# Nanobody design against a Rhodococcus SRPBCC protein

The target was an SRPBCC family protein from Rhodococcus, possibly a single domain of it. The site lay where a helical surface met neighbouring loops and strands, and the binder was a 123-residue nanobody (VHH). All structures and binding outcomes here were computed rather than measured.

Target sequence: MLTVHAEVRTPLDQKLVWGRIGDFFAIHRWHPDAEHTARDDSRNSVRCVALQGGGEAIEELINQTEQSYSYKMVGGSIPVCNYQATVAVARDGESGETVVSWDAEFDADGIPAEQARQLITGFYEGGLAAAVR

Starting nanobody: QVQLQESGGGLVQAGGSLRVSCAASGRPSFSYTMAWFRQAPGKEREFLAAMSYFLSTKYGDSVRGRFTISRDYAKNSVDLQLDGLRPEDTAVYYCAAARRGSLSETESGYGYWGQGTQVTVSS

This is the structural model for those sequences.
Amino acid sequence: MLTVHAEVRTPLDQKLVWGRIGDFFAIHRWHPDAEHTARDDSRNSVRCVALQGGGEAIEELINQTEQSYSYKMVGGSIPVCNYQATVAVARDGESGETVVSWDAEFDADGIPAEQARQLITGFYEGGLAAAVR
Amino acid sequence: QVQLQESGGGLVQAGGSLRVSCAASGRPSFSYTMAWFRQAPGKEREFLAAMSYFLSTKYGDSVRGRFTISRDYAKNSVDLQLDGLRPEDTAVYYCAAARRGSLSETESGYGYWGQGTQVTVSS
């Protein structure tokens, strides 16, 4: 089981950032690698994300609060399996900054473990950098 | 702005193998599609292979089964393994990158290009 943790800090207000990224079905509006997002017609709470370069991620929402959502991958072309992840915002009580985090656990599927970790890390870091602009 | 540098070209005997590499520098995007093309003297640039950030691949018909594209995220590089080389594979091999879009087989689909590396296959 591999894990990835990525985070970014910003002086932007926590509610403003969550307003940008907190809609599970709208990742394409903020993540530069997400080209389009659609709800799956046959499964409640499933998103189909078309990725830049022709891949896709099919993901099911597990849980959602006013500050976080958690989801799992249920299909697509990404070479990982047993994938679960959480996107969250929080305020650092000491600095007053907003901390945006993205955490995952998964197994590599058909590729070396280090390459799978680096793929997910890059996707997370690119998205988080865009989220706080 | 992405800068691309190919390496690994050279002279090889027919039936042999060679690995060409493309390193990206400057302001690389994790979403860049990377591709390999080649151009023999007097011919148009020919698509060989492309790989998306998410490891989806496309191969040109003439090289399917003989050439293999791979990606190393840590080195920010894309390699093309050339196996079963023939004299007609002699060409300048070019690395290309696109900021967005599908795995294009046409050179107009790519906005960034390397200088090329010469591969020469002797009989």

Residues are numbered sequentially along each chain, not by an antibody scheme. At the start, the binder's CDR2 residues Y53, F54 and L55 lay against a largely hydrophobic patch that included target L51, I78, L119 and F123. Binder S31 hydrogen-bonded to target D33, R100 touched target Q52, and framework Y73 rested on the helix.

Every change was made in the binder, and each candidate was compared with the baseline, the best design up to that point.

## S56V

When S56V was introduced, the predicted verdict for binding was a large improvement. In CDR2, serine had only grazed target G53 and G55, whereas valine settled against target G54. Glycines leave their backbone exposed, and a branched nonpolar side chain probably covered it better. Binder D72 and Y73 gained hydrogen bonds to target Q115, while R71 lost its own and L55 loosened. S56V entered the baseline.

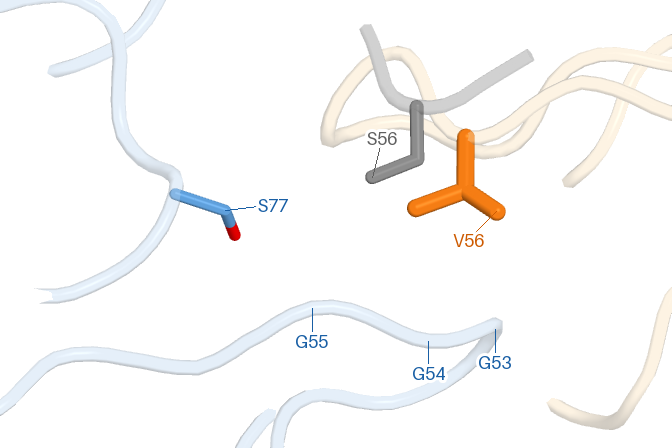
S56V near target G53, G54 and G55, with the old side chain gray, the new one orange and target residues blue. In every panel, a dashed line is a polar contact in that particular model; the discussion ignores those that don't recur across predictions.

## L55F

What L55F produced was much weaker predicted binding. This CDR2 leucine had lightly brushed target P79, I111 and L119, but with phenylalanine the complex could not be modelled reliably. The rigid ring may have been too bulky for that space.

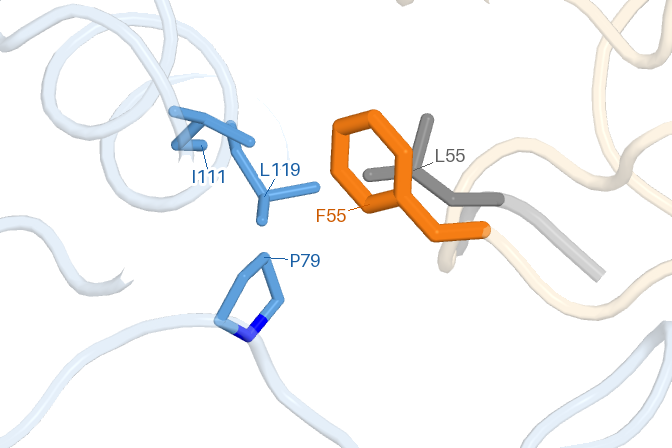
L55F beside target P79, I111 and L119.

## S52W and Y53W

Against the target, the S52W/Y53W candidate was predicted to perform far worse than the baseline. Binder S52 had rested on target G53, while Y53 had covered target L119 and hydrogen-bonded to the helix backbone at Q118 and L119. No dependable pose emerged. Adjacent tryptophans may have crowded CDR2, though neither was tested alone.

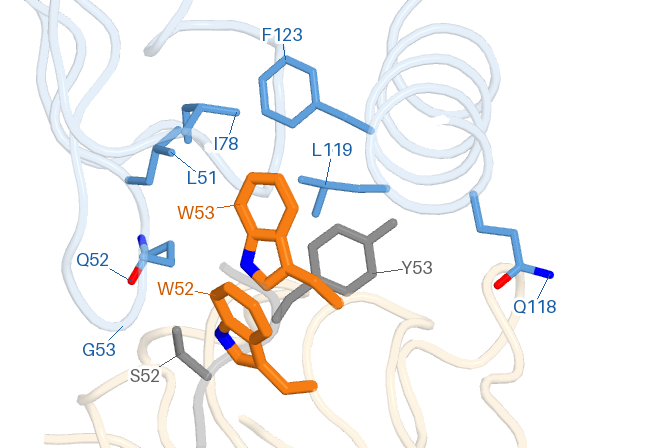
S52W and Y53W near target G53, Q118, L119 and F123.

## F54L and R99Y

F54L with R99Y likely made a far poorer binder than the baseline. Binder F54 had spanned target D33, L51, I78 and F123. Leucine kept L51 and I78 but met G53 and L119 instead of the others, and the pose shifted, costing the hydrogen bonds to target L119 and Q115. CDR3 position 99 made no lasting contact in either form, which pointed to the lost ring without proving it responsible.

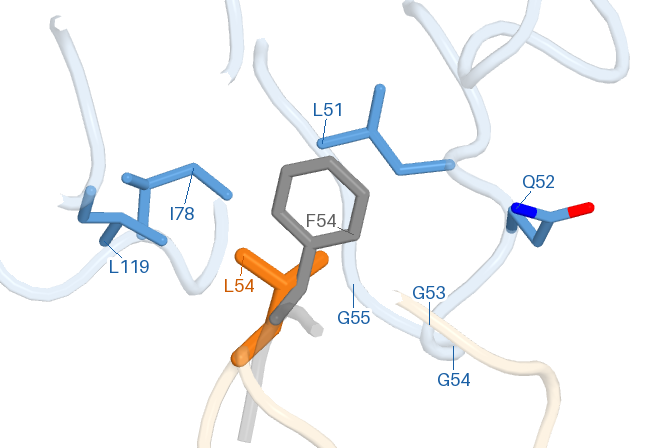
F54L among target L51, G53, I78 and L119.

## F30G and S102P

For F30G with S102P, predicted affinity was higher than the baseline's. Binder F30 in CDR1 had made no persistent contact, and glycine just reached target D33 and G126. Neighbouring S31 gained a backbone hydrogen bond to D33, while R100 lost its contacts with target P32. CDR3 position 102 made no stable contact either way. Glycine may have let CDR1 settle closer, or proline may have stiffened CDR3. Both were carried forward, their contributions unresolved.

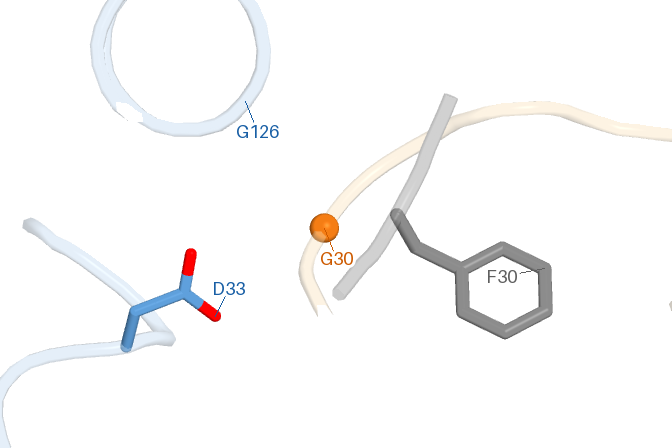
F30G near target D33 and G126.

## L103V and G111S

Per the model, L103V with G111S probably left affinity about unchanged. In CDR3, valine sat more firmly on target G53 than leucine had, while position 111 stayed out of steady contact. The closer fit brought no evident benefit, and neither change was kept.

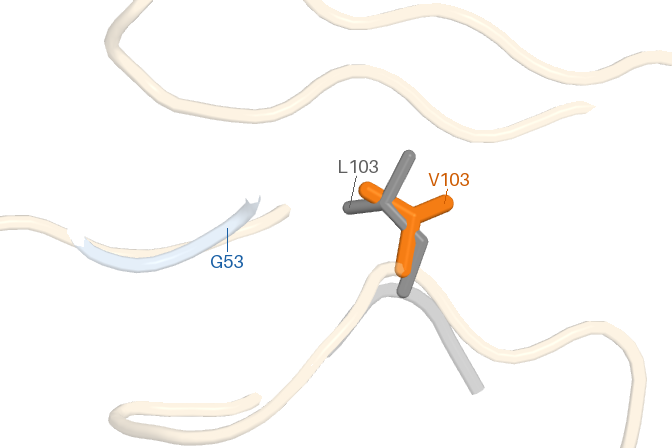
L103V beside target G53.

## G30L and F54V

When G30L and F54V were introduced, the predicted verdict was a large impairment. Leucine reached target Q115 and L119, while valine touched G53 and I78 but gave up the ring's hold on D33, L51 and F123. The pose moved, breaking the hydrogen bonds from binder S31 to target D33 and from Y53 to target L119. Valine was probably too short to replace the ring, though leucine may also have contributed.

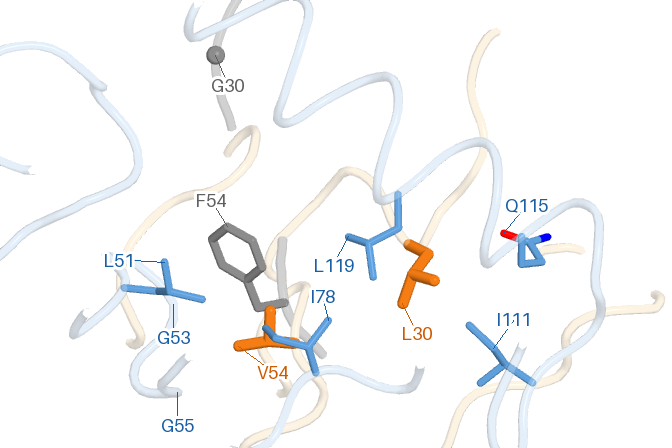
G30L and F54V near target G53, I78, Q115 and L119.

## F54P

What F54P produced was far weaker predicted binding, with no trustworthy pose. Proline removed the aromatic surface facing target L51, I78 and F123, and its constrained backbone may also have distorted CDR2.

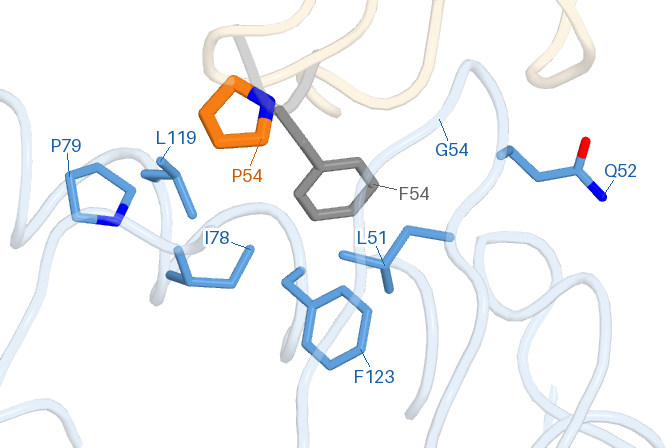
F54P laid onto the earlier design's pose, near target L51, I78, L119 and F123.

## S31L and F54E

The S31L/F54E candidate was expected to bind far worse than the baseline, and its placement was uncertain. Leucine could not supply serine's side-chain hydrogen bond to target D33. Glutamate would have put a charge into a hydrophobic patch, close to that same aspartate. Either could have been enough.

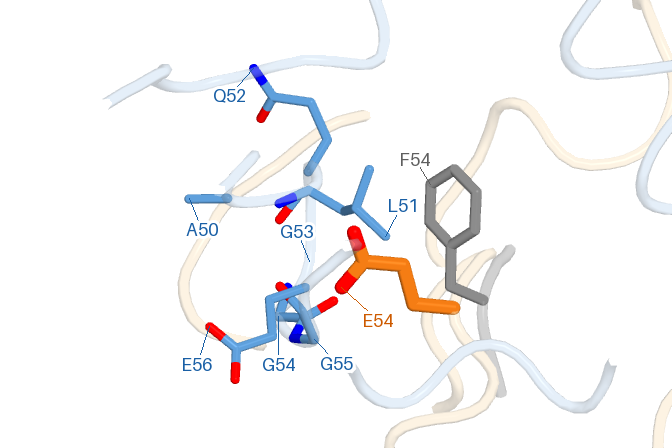
F54E laid onto the earlier design's pose, near target L51, Q52 and G53.

## G30T and Y53F

G30T with Y53F likely gave a much poorer binder. Without tyrosine's hydroxyl, position 53 still touched target G122 but lost its backbone hydrogen bonds to Q118 and L119. Threonine made no regular contact, and binder S31 lost its backbone bond to target D33. Both losses plausibly mattered, and a new contact between binder F54 and target L119 did not compensate.

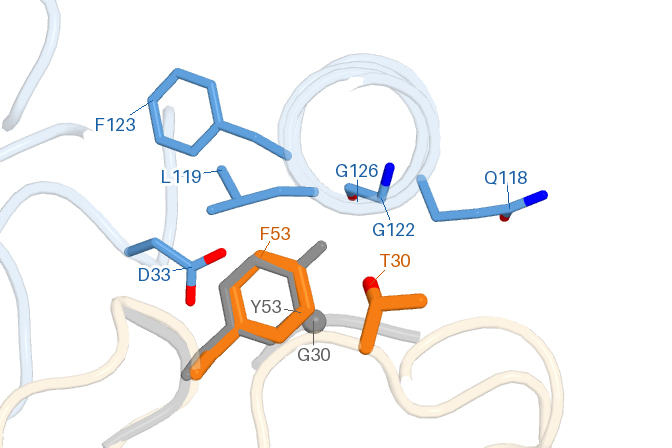
G30T and Y53F near target D33, Q118, L119 and G122.

## S31H and S52Y

For S31H with S52Y, predicted affinity was far lower, and no reliable pose was found. The serines had fitted closely against target D33 and G53, respectively. Rings at these positions may have held the two proteins apart.

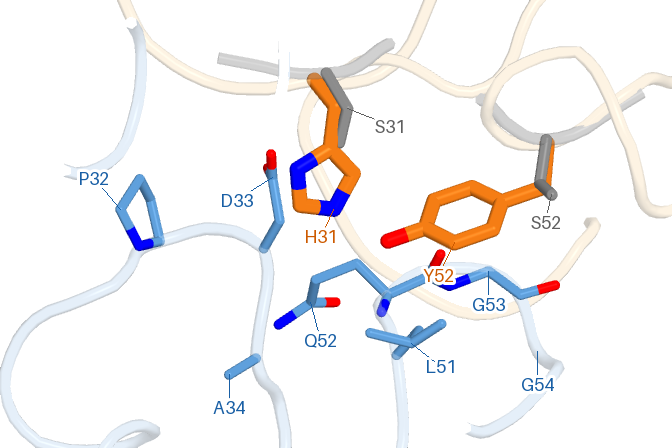
S31H and S52Y laid onto the earlier design's pose, near target D33, Q52 and G53.

## Y53E

Per the model, Y53E probably lowered affinity sharply, leaving the binder's position unsettled. Tyrosine had offered a ring to target L119 and G122 and a hydrogen-bond donor to the helix backbone. Charged glutamate could offer neither.

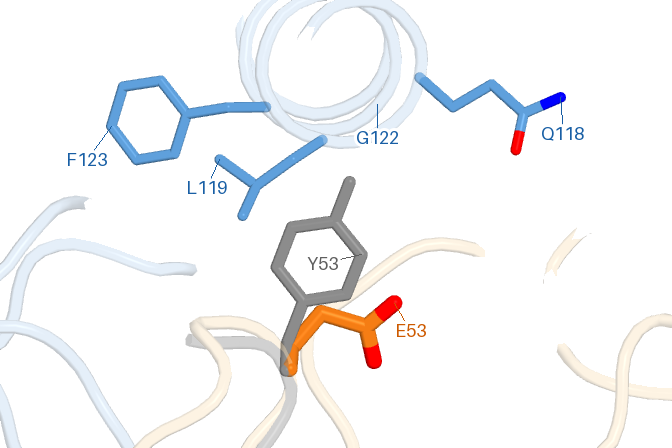
Y53E beside target Q118, L119, G122 and F123.

## V56I

When V56I was introduced, the predicted verdict was essentially no change. Isoleucine extended valine's contact from target G54 to G55, and binder Y53 gained a hydrogen bond to the backbone of target F123. Valine apparently already covered enough of this surface, and it stayed in the baseline.

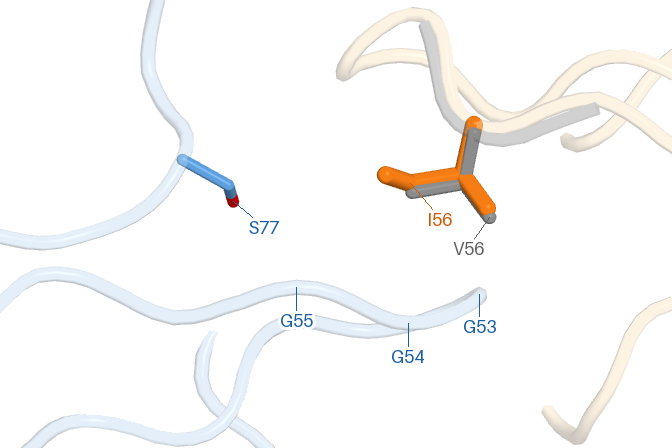
V56I against target G53, G54 and G55.

## L55I and L103E

What L55I with L103E produced was roughly unaltered predicted binding. Isoleucine pressed on target P79 and L119, where leucine had only skimmed P79 and I111, and glutamate lost the faint touch on target G53. Around target Q52, binder T33 and F54 gained contacts as R100 and G101 lost theirs. These exchanges may have cancelled out, and neither change was kept.

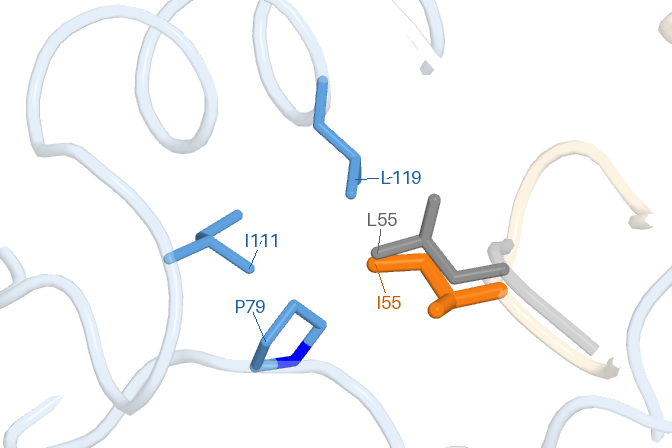
L55I beside target P79, I111 and L119.

## S31A and S52D

The S31A/S52D candidate was predicted to perform far worse than the baseline, and yielded no credible pose. Alanine lacked the hydroxyl that had bonded to target D33, while aspartate brought a charge against target G53. Since both replacements were small, crowding seemed a less likely cause than chemistry.

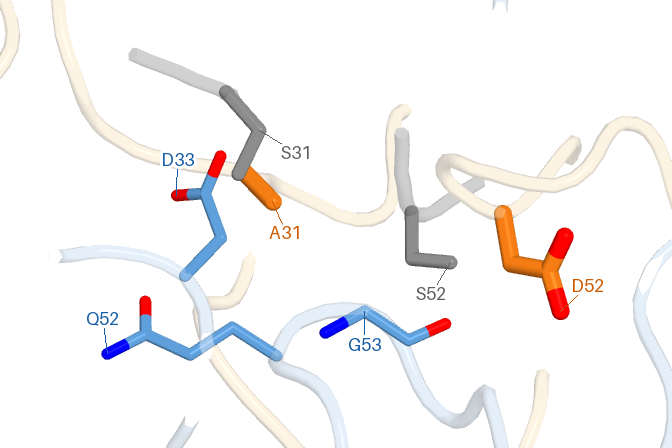
S31A and S52D near target D33, Q52 and G53.

## F54Q

F54Q likely made a far poorer binder, and the complex could not be placed with confidence. Glutamine had reach and no charge, but its polar amide presumably substituted badly for a flat nonpolar ring against target L51, I78 and F123.

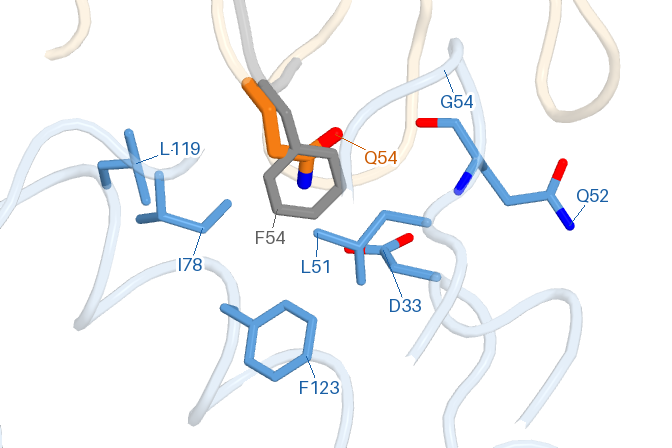
F54Q among target D33, L51, I78 and F123.

## R100I

For R100I, predicted affinity was lower than the baseline's. In CDR3, isoleucine touched target Q52 as arginine had, and binder Y53 even gained a hydrogen bond to the backbone of target F123. The contacts did not explain the decline.

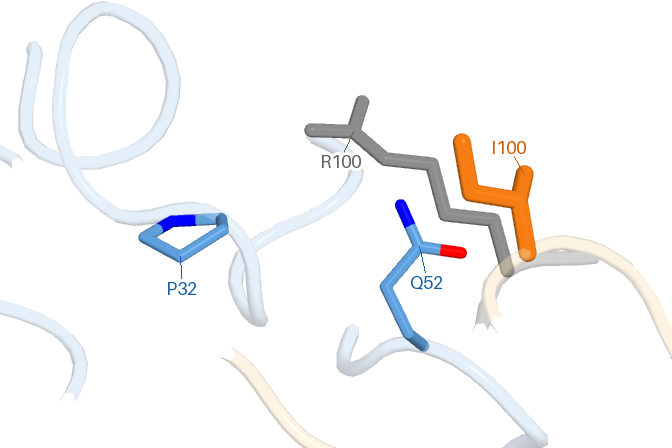
R100I near target P32 and Q52.

## P28I and L103P

Per the model, P28I with L103P probably lowered affinity. CDR1 position 28 had no consistent contact in either form, and proline at 103 grazed target G53 much as leucine had. Binder Y53 lost contact with target G122, while F54 gained target L119. Moving prolines may have altered the loops, but the contacts offered no clear cause.

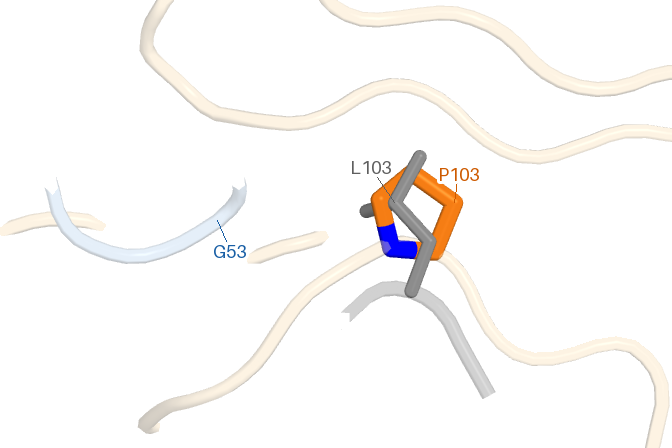
L103P beside target G53.

## What the target wants from a binder

The best design carried F30G, S56V and S102P. It was predicted to bind far better than the starting nanobody, and its interface was modelled with confidence.

Final sequence: QVQLQESGGGLVQAGGSLRVSCAASGRPSGSYTMAWFRQAPGKEREFLAAMSYFLVTKYGDSVRGRFTISRDYAKNSVDLQLDGLRPEDTAVYYCAAARRGPLSETESGYGYWGQGTQVTVSS

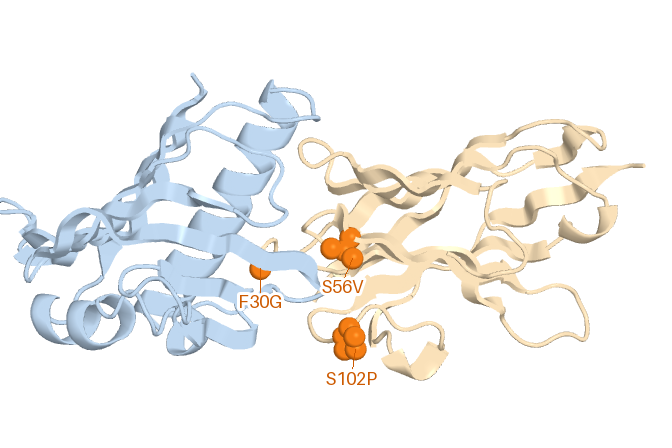
The final complex, with the target pale blue, the binder pale orange and side chains that differ from the start as orange spheres.

The predictions favored an interface built on CDR2. Binder F54 supplied a nonpolar ring against target L51, I78 and F123, and Y53 combined a ring with hydrogen bonding to the helix backbone. Every candidate that replaced either fared far worse. Position 56 suited valine or isoleucine over the target's glycine stretch, and position 55 accepted leucine or isoleucine but not phenylalanine.

Around this core, the predictions favored small, uncharged serines at binder 31 and 52, facing target D33 and G53, although both were changed only in pairs. Glycine at 30 and proline at 102 helped as a pair, and arginine at 100 was preferred to isoleucine. Framework D72 and Y73 bonded to target Q115, and G101 to target Q52. Binder R99 remained near the like-charged target R133, but was never changed alone.

The main things to avoid, according to the predictions, were smaller or polar replacements for F54, acidic residues at 52 to 54, and added bulk where CDR2 already fitted closely.